The target is VapC, a bacterial ribonuclease. The site considered here is a largely helical surface with an adjoining loop and short stretches of strand, and the binder is a helical miniprotein of 92 residues.

Target sequence: MARAVSSPLSRQALFVDTAGWMAMADAADPAHQASRRERDLCLEGGGNLVSTDYVIDETLTLIRVRLGLRAAAEWWAQIDASFRIRWERIDASRAEKARTRFFEWTDKDFSFTDCTSFVVMQELGLAKALTTDRHFSQAGFETVPRVPDRRRQYSLGE

Starting binder sequence: MKLKDLSFEELIEKYEKFLRDLTKYSKKEYKVMKKVIKKELSREKFLEFLEFKINIVKILENYDESSEEKFNKAKEINDKLKKAIIKELENE

Backbone model:
Amino acid sequence: MARAVSSPLSRQALFVDTAGWMAMADAADPAHQASRRERDLCLEGGGNLVSTDYVIDETLTLIRVRLGLRAAAEWWAQIDASFRIRWERIDASRAEKARTRFFEWTDKDFSFTDCTSFVVMQELGLAKALTTDRHFSQAGFETVPRVPDRRRQYSLGE
Amino acid sequence: MKLKDLSFEELIEKYEKFLRDLTKYSKKEYKVMKKVIKKELSREKFLEFLEFKINIVKILENYDESSEEKFNKAKEINDKLKKAIIKELENE
């Protein structure tokens, strides 16, 4: 409930991680329908999806590897055109903060991309992420969907 | 029926359907999208842009000397439309 951080529309934004994008893109993902429902609830409530250039690049690569070049090109063309996705850039300052956290967490398997996402979420006051990856909850963020058998389907070492 | 045979309204409808798989749009958002597209682009410019978006895989497979200019032009239109739509939604 971090409404003190200015939301332009007084609505909650939803951070979308690589696992969340993959869950929504791949009909074979066990969390596919639940993830698309959570996206729809956010958008119907007037919120926007938030992601980073690092997450989008990682997702594009994973789609190509798992679903092929055609799927990746079509996904990119759609995400590039969407006005409901707020793209946060990982600039030098955010990258440096992420690098510090990446090396300081010796007991966690957070990727560098995870760390950049955590920095962005903290800076923007976002409490909730769409992801099947347990790393976001381990970092103290709320995650959706909350499916008992969720996770691990598209983890890259998670 | 080829895209070039469609009315401006029909082309915009095709574009909305192209986007729907990734995001869900309300009736209000669609009305704003139509308004902004018609304000910012001619039918002919929008047709060119839509053909690029729908056929991006074929364009990449047949990449040639003219492809970079097509990509640059499409990027300019894409970003212009996104900014204008967002601004219009904020002004409601």

The site includes a helical stretch of the target from Leu69 to Ala81, the loop formed by Ser82, Phe83 and Arg84, and a second helical stretch from Arg36 to Glu44. All structures and outcomes described here are computed, and none has been measured. Each variant is compared with the template, the best design up to that point.

## Variant 1: position 89

Bottom line on glutamine in place of Leu89: poorer predicted binding. In the template, this leucine in the binder's fourth helix rests against the target's Phe83. The variant cannot be placed reliably on the target, so its contacts are unknown. A polar amide is probably a poorer partner than leucine for an aromatic ring.

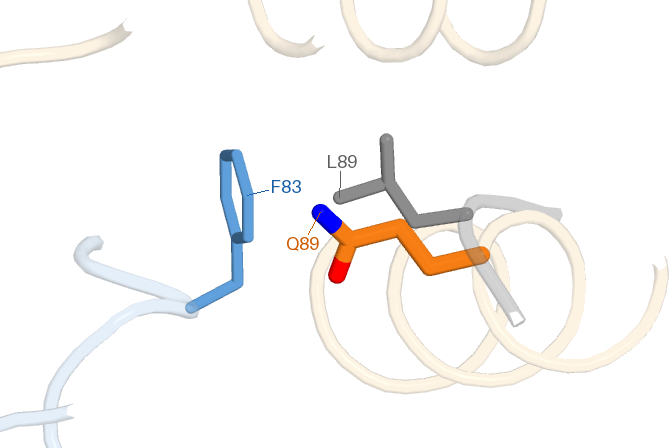
Glutamine in place of Leu89 near the target's Phe83, with the old side chain in gray, the new one in orange and target residues in blue. Dashes in these pictures mark polar contacts in a single prediction; the discussion ignores those that don't recur across predictions.

## Variant 2: position 18

With methionine in place of Phe18, the predicted association with the target seems to hold. The phenylalanine, in the binder's first helix, lies against the target's Ala77 and Gln78, and its backbone hydrogen-bonds to Gln78. Methionine only grazes Gln78.

Elsewhere, the backbone of binder Leu22 trades its hydrogen bond with target Arg39 for one with Gln78. Binder Lys24 gains contact with target Glu44, while binder Lys53 loses its bond to the backbone of target Ala77. These gains and losses may roughly cancel, and the template keeps Phe18.

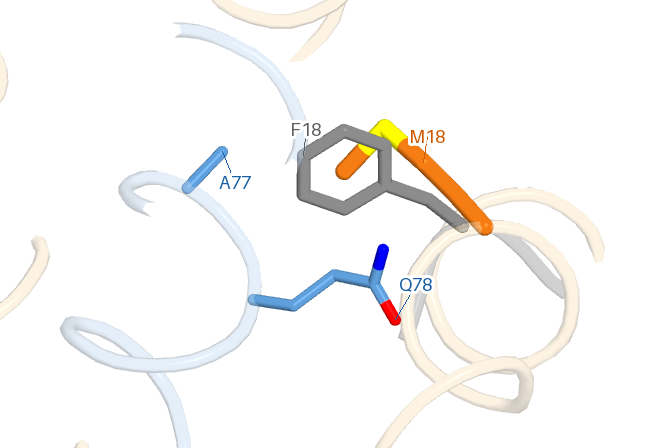
Methionine in place of Phe18, with the target's Ala77 and Gln78.

## Variant 3: position 85

On the matter of lysine in place of Ile85, predicted binding suffers greatly. The binder's Ile85 sits one helical turn from Leu89 and also contacts the target's Phe83. No dependable arrangement of the complex emerges for the variant. A likely reason is that a charged group is costly to bury in the nonpolar cluster around that ring.

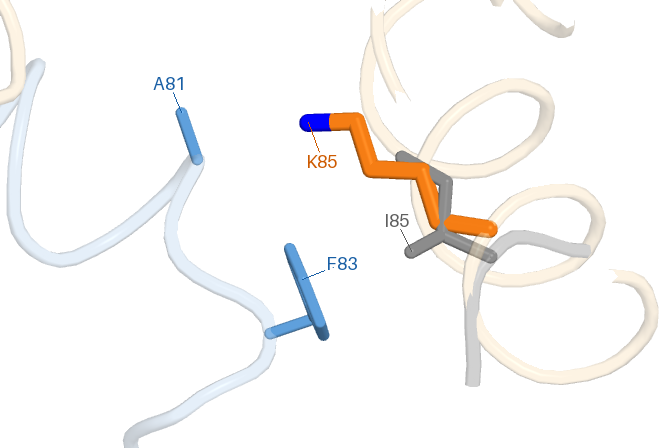
Lysine in place of Ile85, with the target's Ala81 and Phe83.

## Variant 4: position 19

Alanine in place of Leu19 counts as a predicted loser for binding the target. This leucine in the first helix makes only glancing contact with the target's Gln78 and Ala81, yet the variant's position on the target is uncertain. Such light contacts hardly explain the result. Leucine's bulk may help hold the binder's own helices in place.

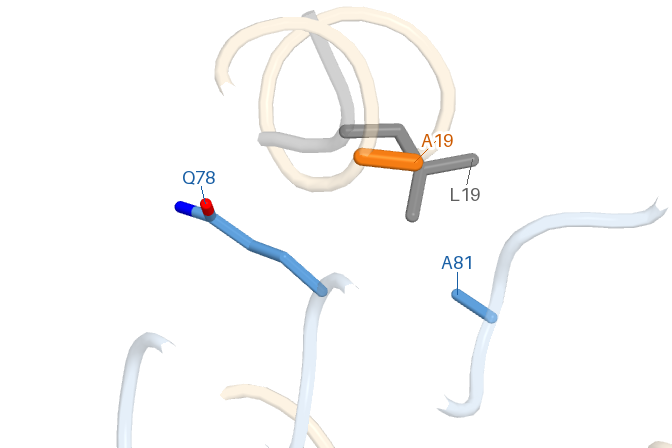
Alanine in place of Leu19, with the target's Gln78 and Ala81.

## Variant 5: position 15

Bottom line on arginine in place of Tyr15: much poorer predicted binding. The tyrosine, also in the first helix, just brushes the target's Ala81, and the variant has no well-defined docked position. Again, the direct contact is too light to account for the loss. The ring may support the binder's fold in a way that a flexible, charged chain cannot.

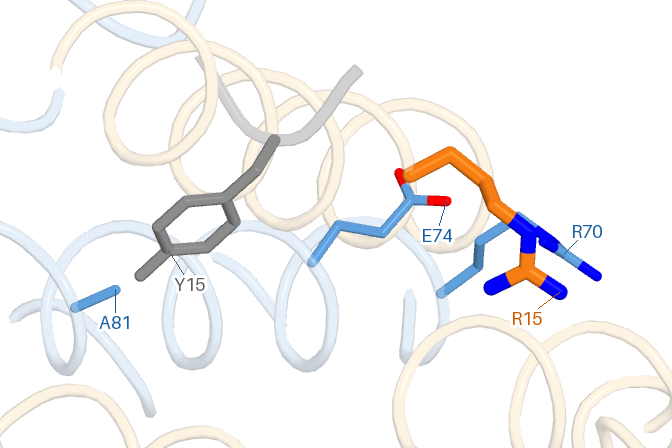
Arginine in place of Tyr15, with the variant laid onto the template's pose and the target's Arg70, Glu74 and Ala81 shown.

## Variant 6: position 57

With tryptophan in place of Val57, the predicted association seems to improve. Valine, in the binder's third helix, reaches only the target's Arg70, whereas tryptophan lies against both Arg70 and Leu69. A broad indole ring suits a leucine and the long stem of an arginine. The added coverage plausibly outweighs the loss of the backbone hydrogen bond from binder Phe18 to target Gln78. This variant becomes the template.

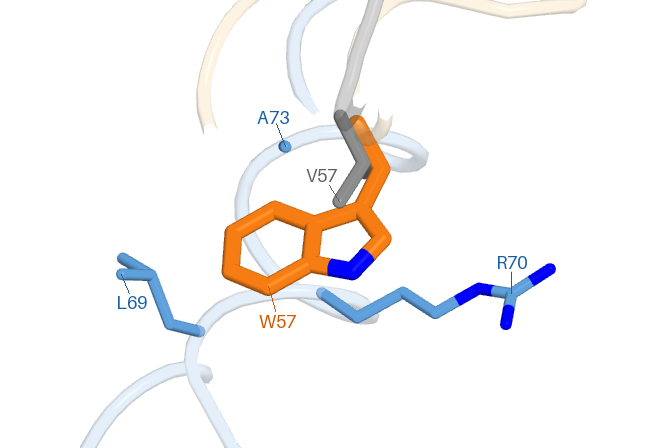
Tryptophan in place of Val57, with the target's Leu69, Arg70 and Ala73.

## Variant 7: position 22

On the matter of isoleucine in place of Leu22, predicted binding improves greatly. Both residues, at the end of the first helix, contact the target's Gln78 and Ile79 and hydrogen-bond through their backbone to Arg39. The one difference is nearby, where binder Phe18 recovers its backbone bond to Gln78.

The contacts alone do not explain so large a gain. Isoleucine branches closer to the backbone than leucine and may seat this helix more snugly. The new template carries Ile22 together with Trp57.

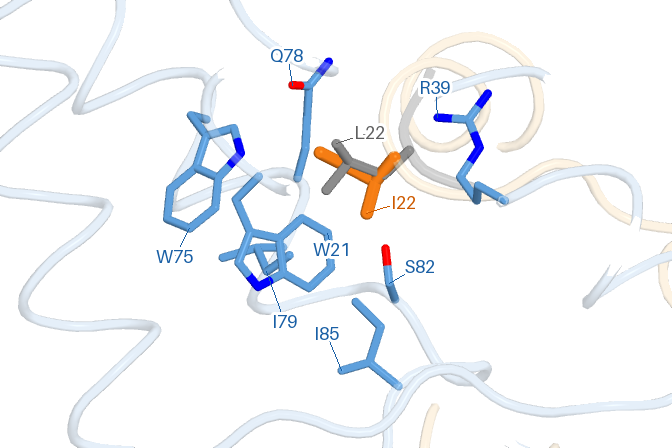
Isoleucine in place of Leu22, with the target's Trp21, Arg39, Trp75, Gln78, Ile79, Ser82 and Ile85.

## Variant 8: position 57

Alanine in place of Trp57 rates as a loser for predicted binding. Alanine still touches the target's Arg70 but falls short of Leu69, and a new contact between binder Lys82 and target Phe83 does not make up the difference. Valine also misses Leu69, which suggests that tryptophan's advantage lies in spanning both target residues. Trp57 stays.

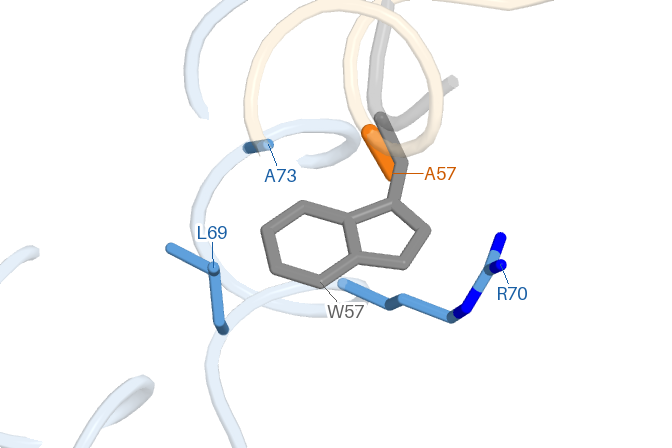
Alanine in place of Trp57, with the target's Leu69, Arg70 and Ala73.

## Variant 9: position 78

Bottom line on tyrosine in place of Asn78: much poorer predicted binding. The binder's Asn78, in the fourth helix, hydrogen-bonds to both the side chain and the backbone of the target's Asp80 and sits against Asp80 and Ala81. With tyrosine, the complex cannot be modelled with confidence. A bulky ring probably cannot reproduce the close polar fit of the small amide.

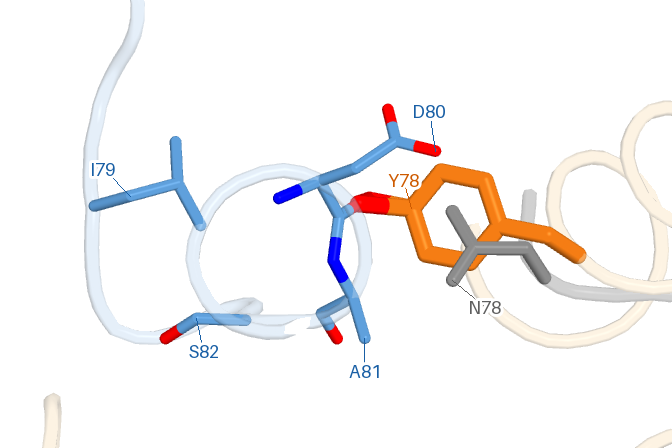
Tyrosine in place of the binder's Asn78, with the target's Ile79, Asp80, Ala81 and Ser82.

## Variant 10: position 18

With tyrosine in place of Phe18, the predicted association seems to deteriorate. Tyrosine keeps the contact and backbone hydrogen bond with the target's Gln78 and adds a bond to that residue's backbone, but it loses Ala77. Binder Ile56 also gains contact with target Glu74.

Methionine gives up Ala77 without a clear penalty on the earlier template, so that loss is unlikely to be the whole reason. The hydroxyl may be costly to bury or may displace the ring.

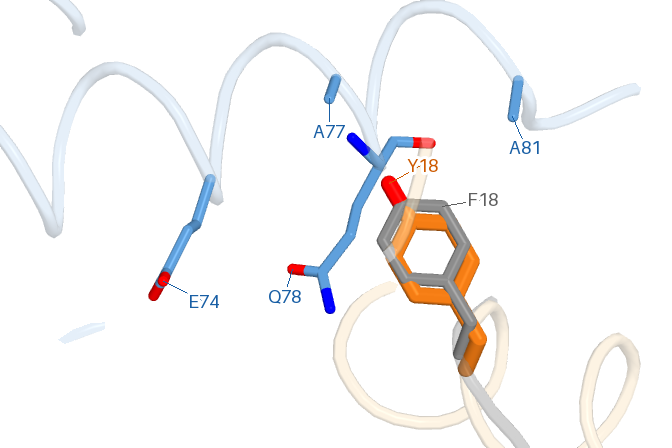
Tyrosine in place of Phe18, with the target's Glu74, Ala77, Gln78 and Ala81.

## Variant 11: position 18

On the matter of valine in place of Phe18, predicted binding suffers severely. Valine leaves the target's Ala77 and only skims Gln78, which instead forms a hydrogen bond with the backbone of binder Ile22. Farther away, binder Thr23 loses contact with target Ile85, and binder Met33 with target Phe83.

Methionine's direct contact is similarly light, so the difference may lie in length. A short, branched side chain could leave a gap that shifts neighboring parts of the binder. The template retains Phe18.

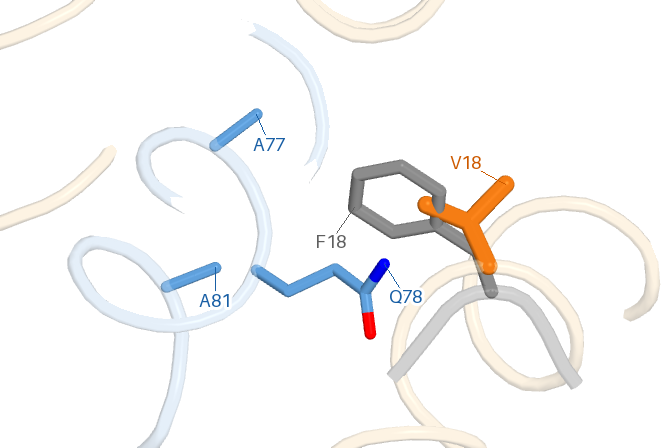
Valine in place of Phe18, with the target's Ala77, Gln78 and Ala81.

## Variant 12: position 82

Glutamine in place of Lys82 is a heavy loser for predicted binding. The lysine, in the fourth helix, hydrogen-bonds to the backbone of the target's Asp80 and lies along Ala81 and Ser82. Glutamine bonds to the backbone of Asp80, Ala81 and Ser82 and rests against Ala81 and Phe83. The binder's Asp79 also moves clear of the like-charged target Asp80.

These changes look favorable and do not explain the outcome. One possibility is that lysine's positive charge matters near the acidic Asp80, where it caps the end of the target helix.

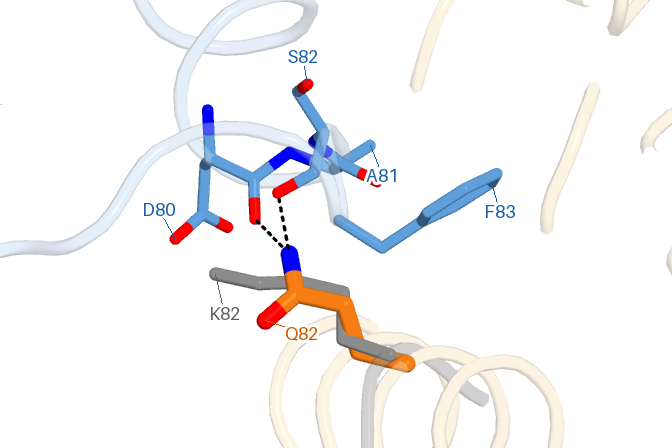
Glutamine in place of Lys82, with the target's Asp80, Ala81, Ser82 and Phe83.

## Variant 13: position 78

Bottom line on lysine in place of Asn78: far poorer predicted binding. Lysine stays against the target's Asp80 and Ala81 but replaces asparagine's hydrogen bonds with a salt bridge to Asp80. Binder Lys53 loses its bond to the backbone of target Ala77, and binder Trp57 loses target Leu69.

A new bond from binder Lys82 to the backbone of target Ser82 does not compensate, nor does the separation of binder Asp79 from target Asp80. Together with the tyrosine result, this suggests that the position needs asparagine's compact shape and bonding geometry more than a complementary charge.

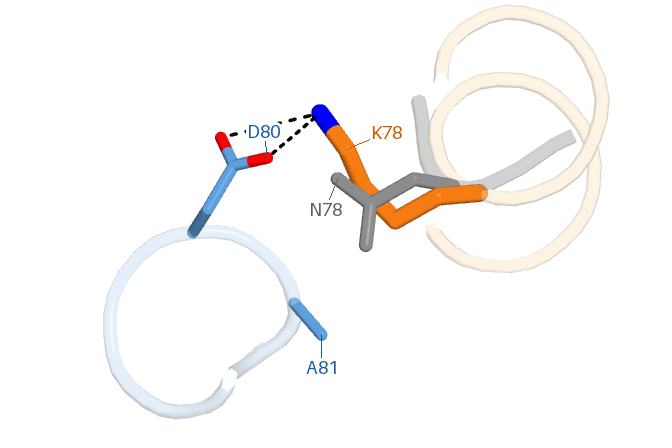
Lysine in place of the binder's Asn78, with the target's Asp80 and Ala81.

## Variant 14: position 21

With serine in place of Asp21, the modelled association seems to deteriorate. The aspartate, in the first helix, forms a salt bridge with the target's Arg36 and a backbone hydrogen bond to Arg39. Serine keeps the backbone bond and adds a hydrogen bond to target Gln78, but gives up the salt bridge. The charge pair appears to be worth more than the neutral bond.

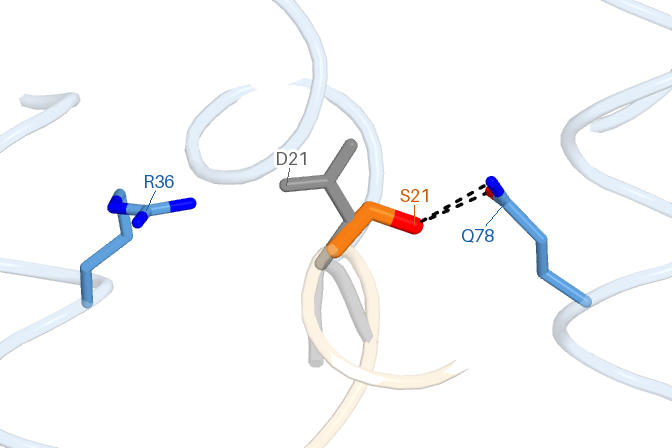
Serine in place of Asp21, with the target's Arg36 and Gln78.

## Variant 15: position 25

On the matter of isoleucine in place of Tyr25, predicted binding improves. Tyrosine, in the loop after the binder's first helix, contacts the target's Phe83 and Arg84, whereas isoleucine contacts only Phe83. The gain therefore does not come from an added partner. A compact, wholly nonpolar side chain may fit better into the cluster around Phe83. The swap is carried forward.

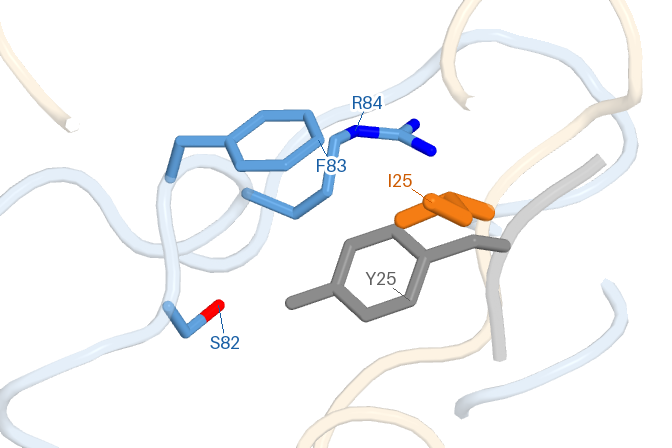
Isoleucine in place of Tyr25, with the target's Ser82, Phe83 and Arg84.

## The resulting design

The best design overall is variant 15, which combines Ile22, Ile25 and Trp57. It is predicted to bind much better than the starting design, and its interface is modelled with confidence.

Final binder sequence: MKLKDLSFEELIEKYEKFLRDITKISKKEYKVMKKVIKKELSREKFLEFLEFKINIWKILENYDESSEEKFNKAKEINDKLKKAIIKELENE

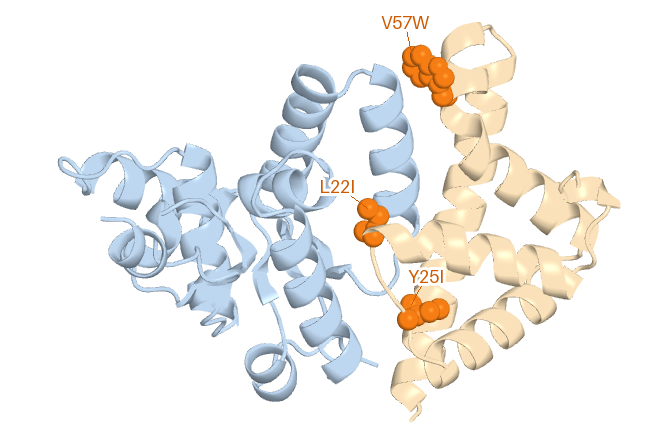
The whole final complex, with the target in pale blue, the binder in pale orange and the side chains that differ from the start as orange spheres.

## What the target wants

The predictions favor a nonpolar enclosure for the target's Phe83, supplied by binder Ile25, Met33, Ile85, Ile86 and Leu89. Along the preceding target helix, they favor a large ring at binder position 57 to span Leu69 and Arg70, isoleucine at 22 against Gln78 and Ile79, and a long nonpolar side chain at 18, with phenylalanine retained. Binder Tyr15 and Leu19, both against target Ala81 in the final model, are best kept despite their light initial contacts.

The favored polar partners are binder Asn78 and Lys82 at the target's Asp80, and binder Asp21 opposite Arg36. The final model also pairs binder Lys53 with Asp80, Glu29 with Arg84 and Lys24 with Glu44, although no swap tests these positions.

The predictions disfavor polar or charged residues at binder positions 85 and 89, small side chains at 18, 19 and 57, a hydroxyl on the ring at 18, and larger replacements for Asn78. They also caution against trading an existing charge for extra hydrogen bonds, since predicted binding falls when that trade is made at either 21 or 82.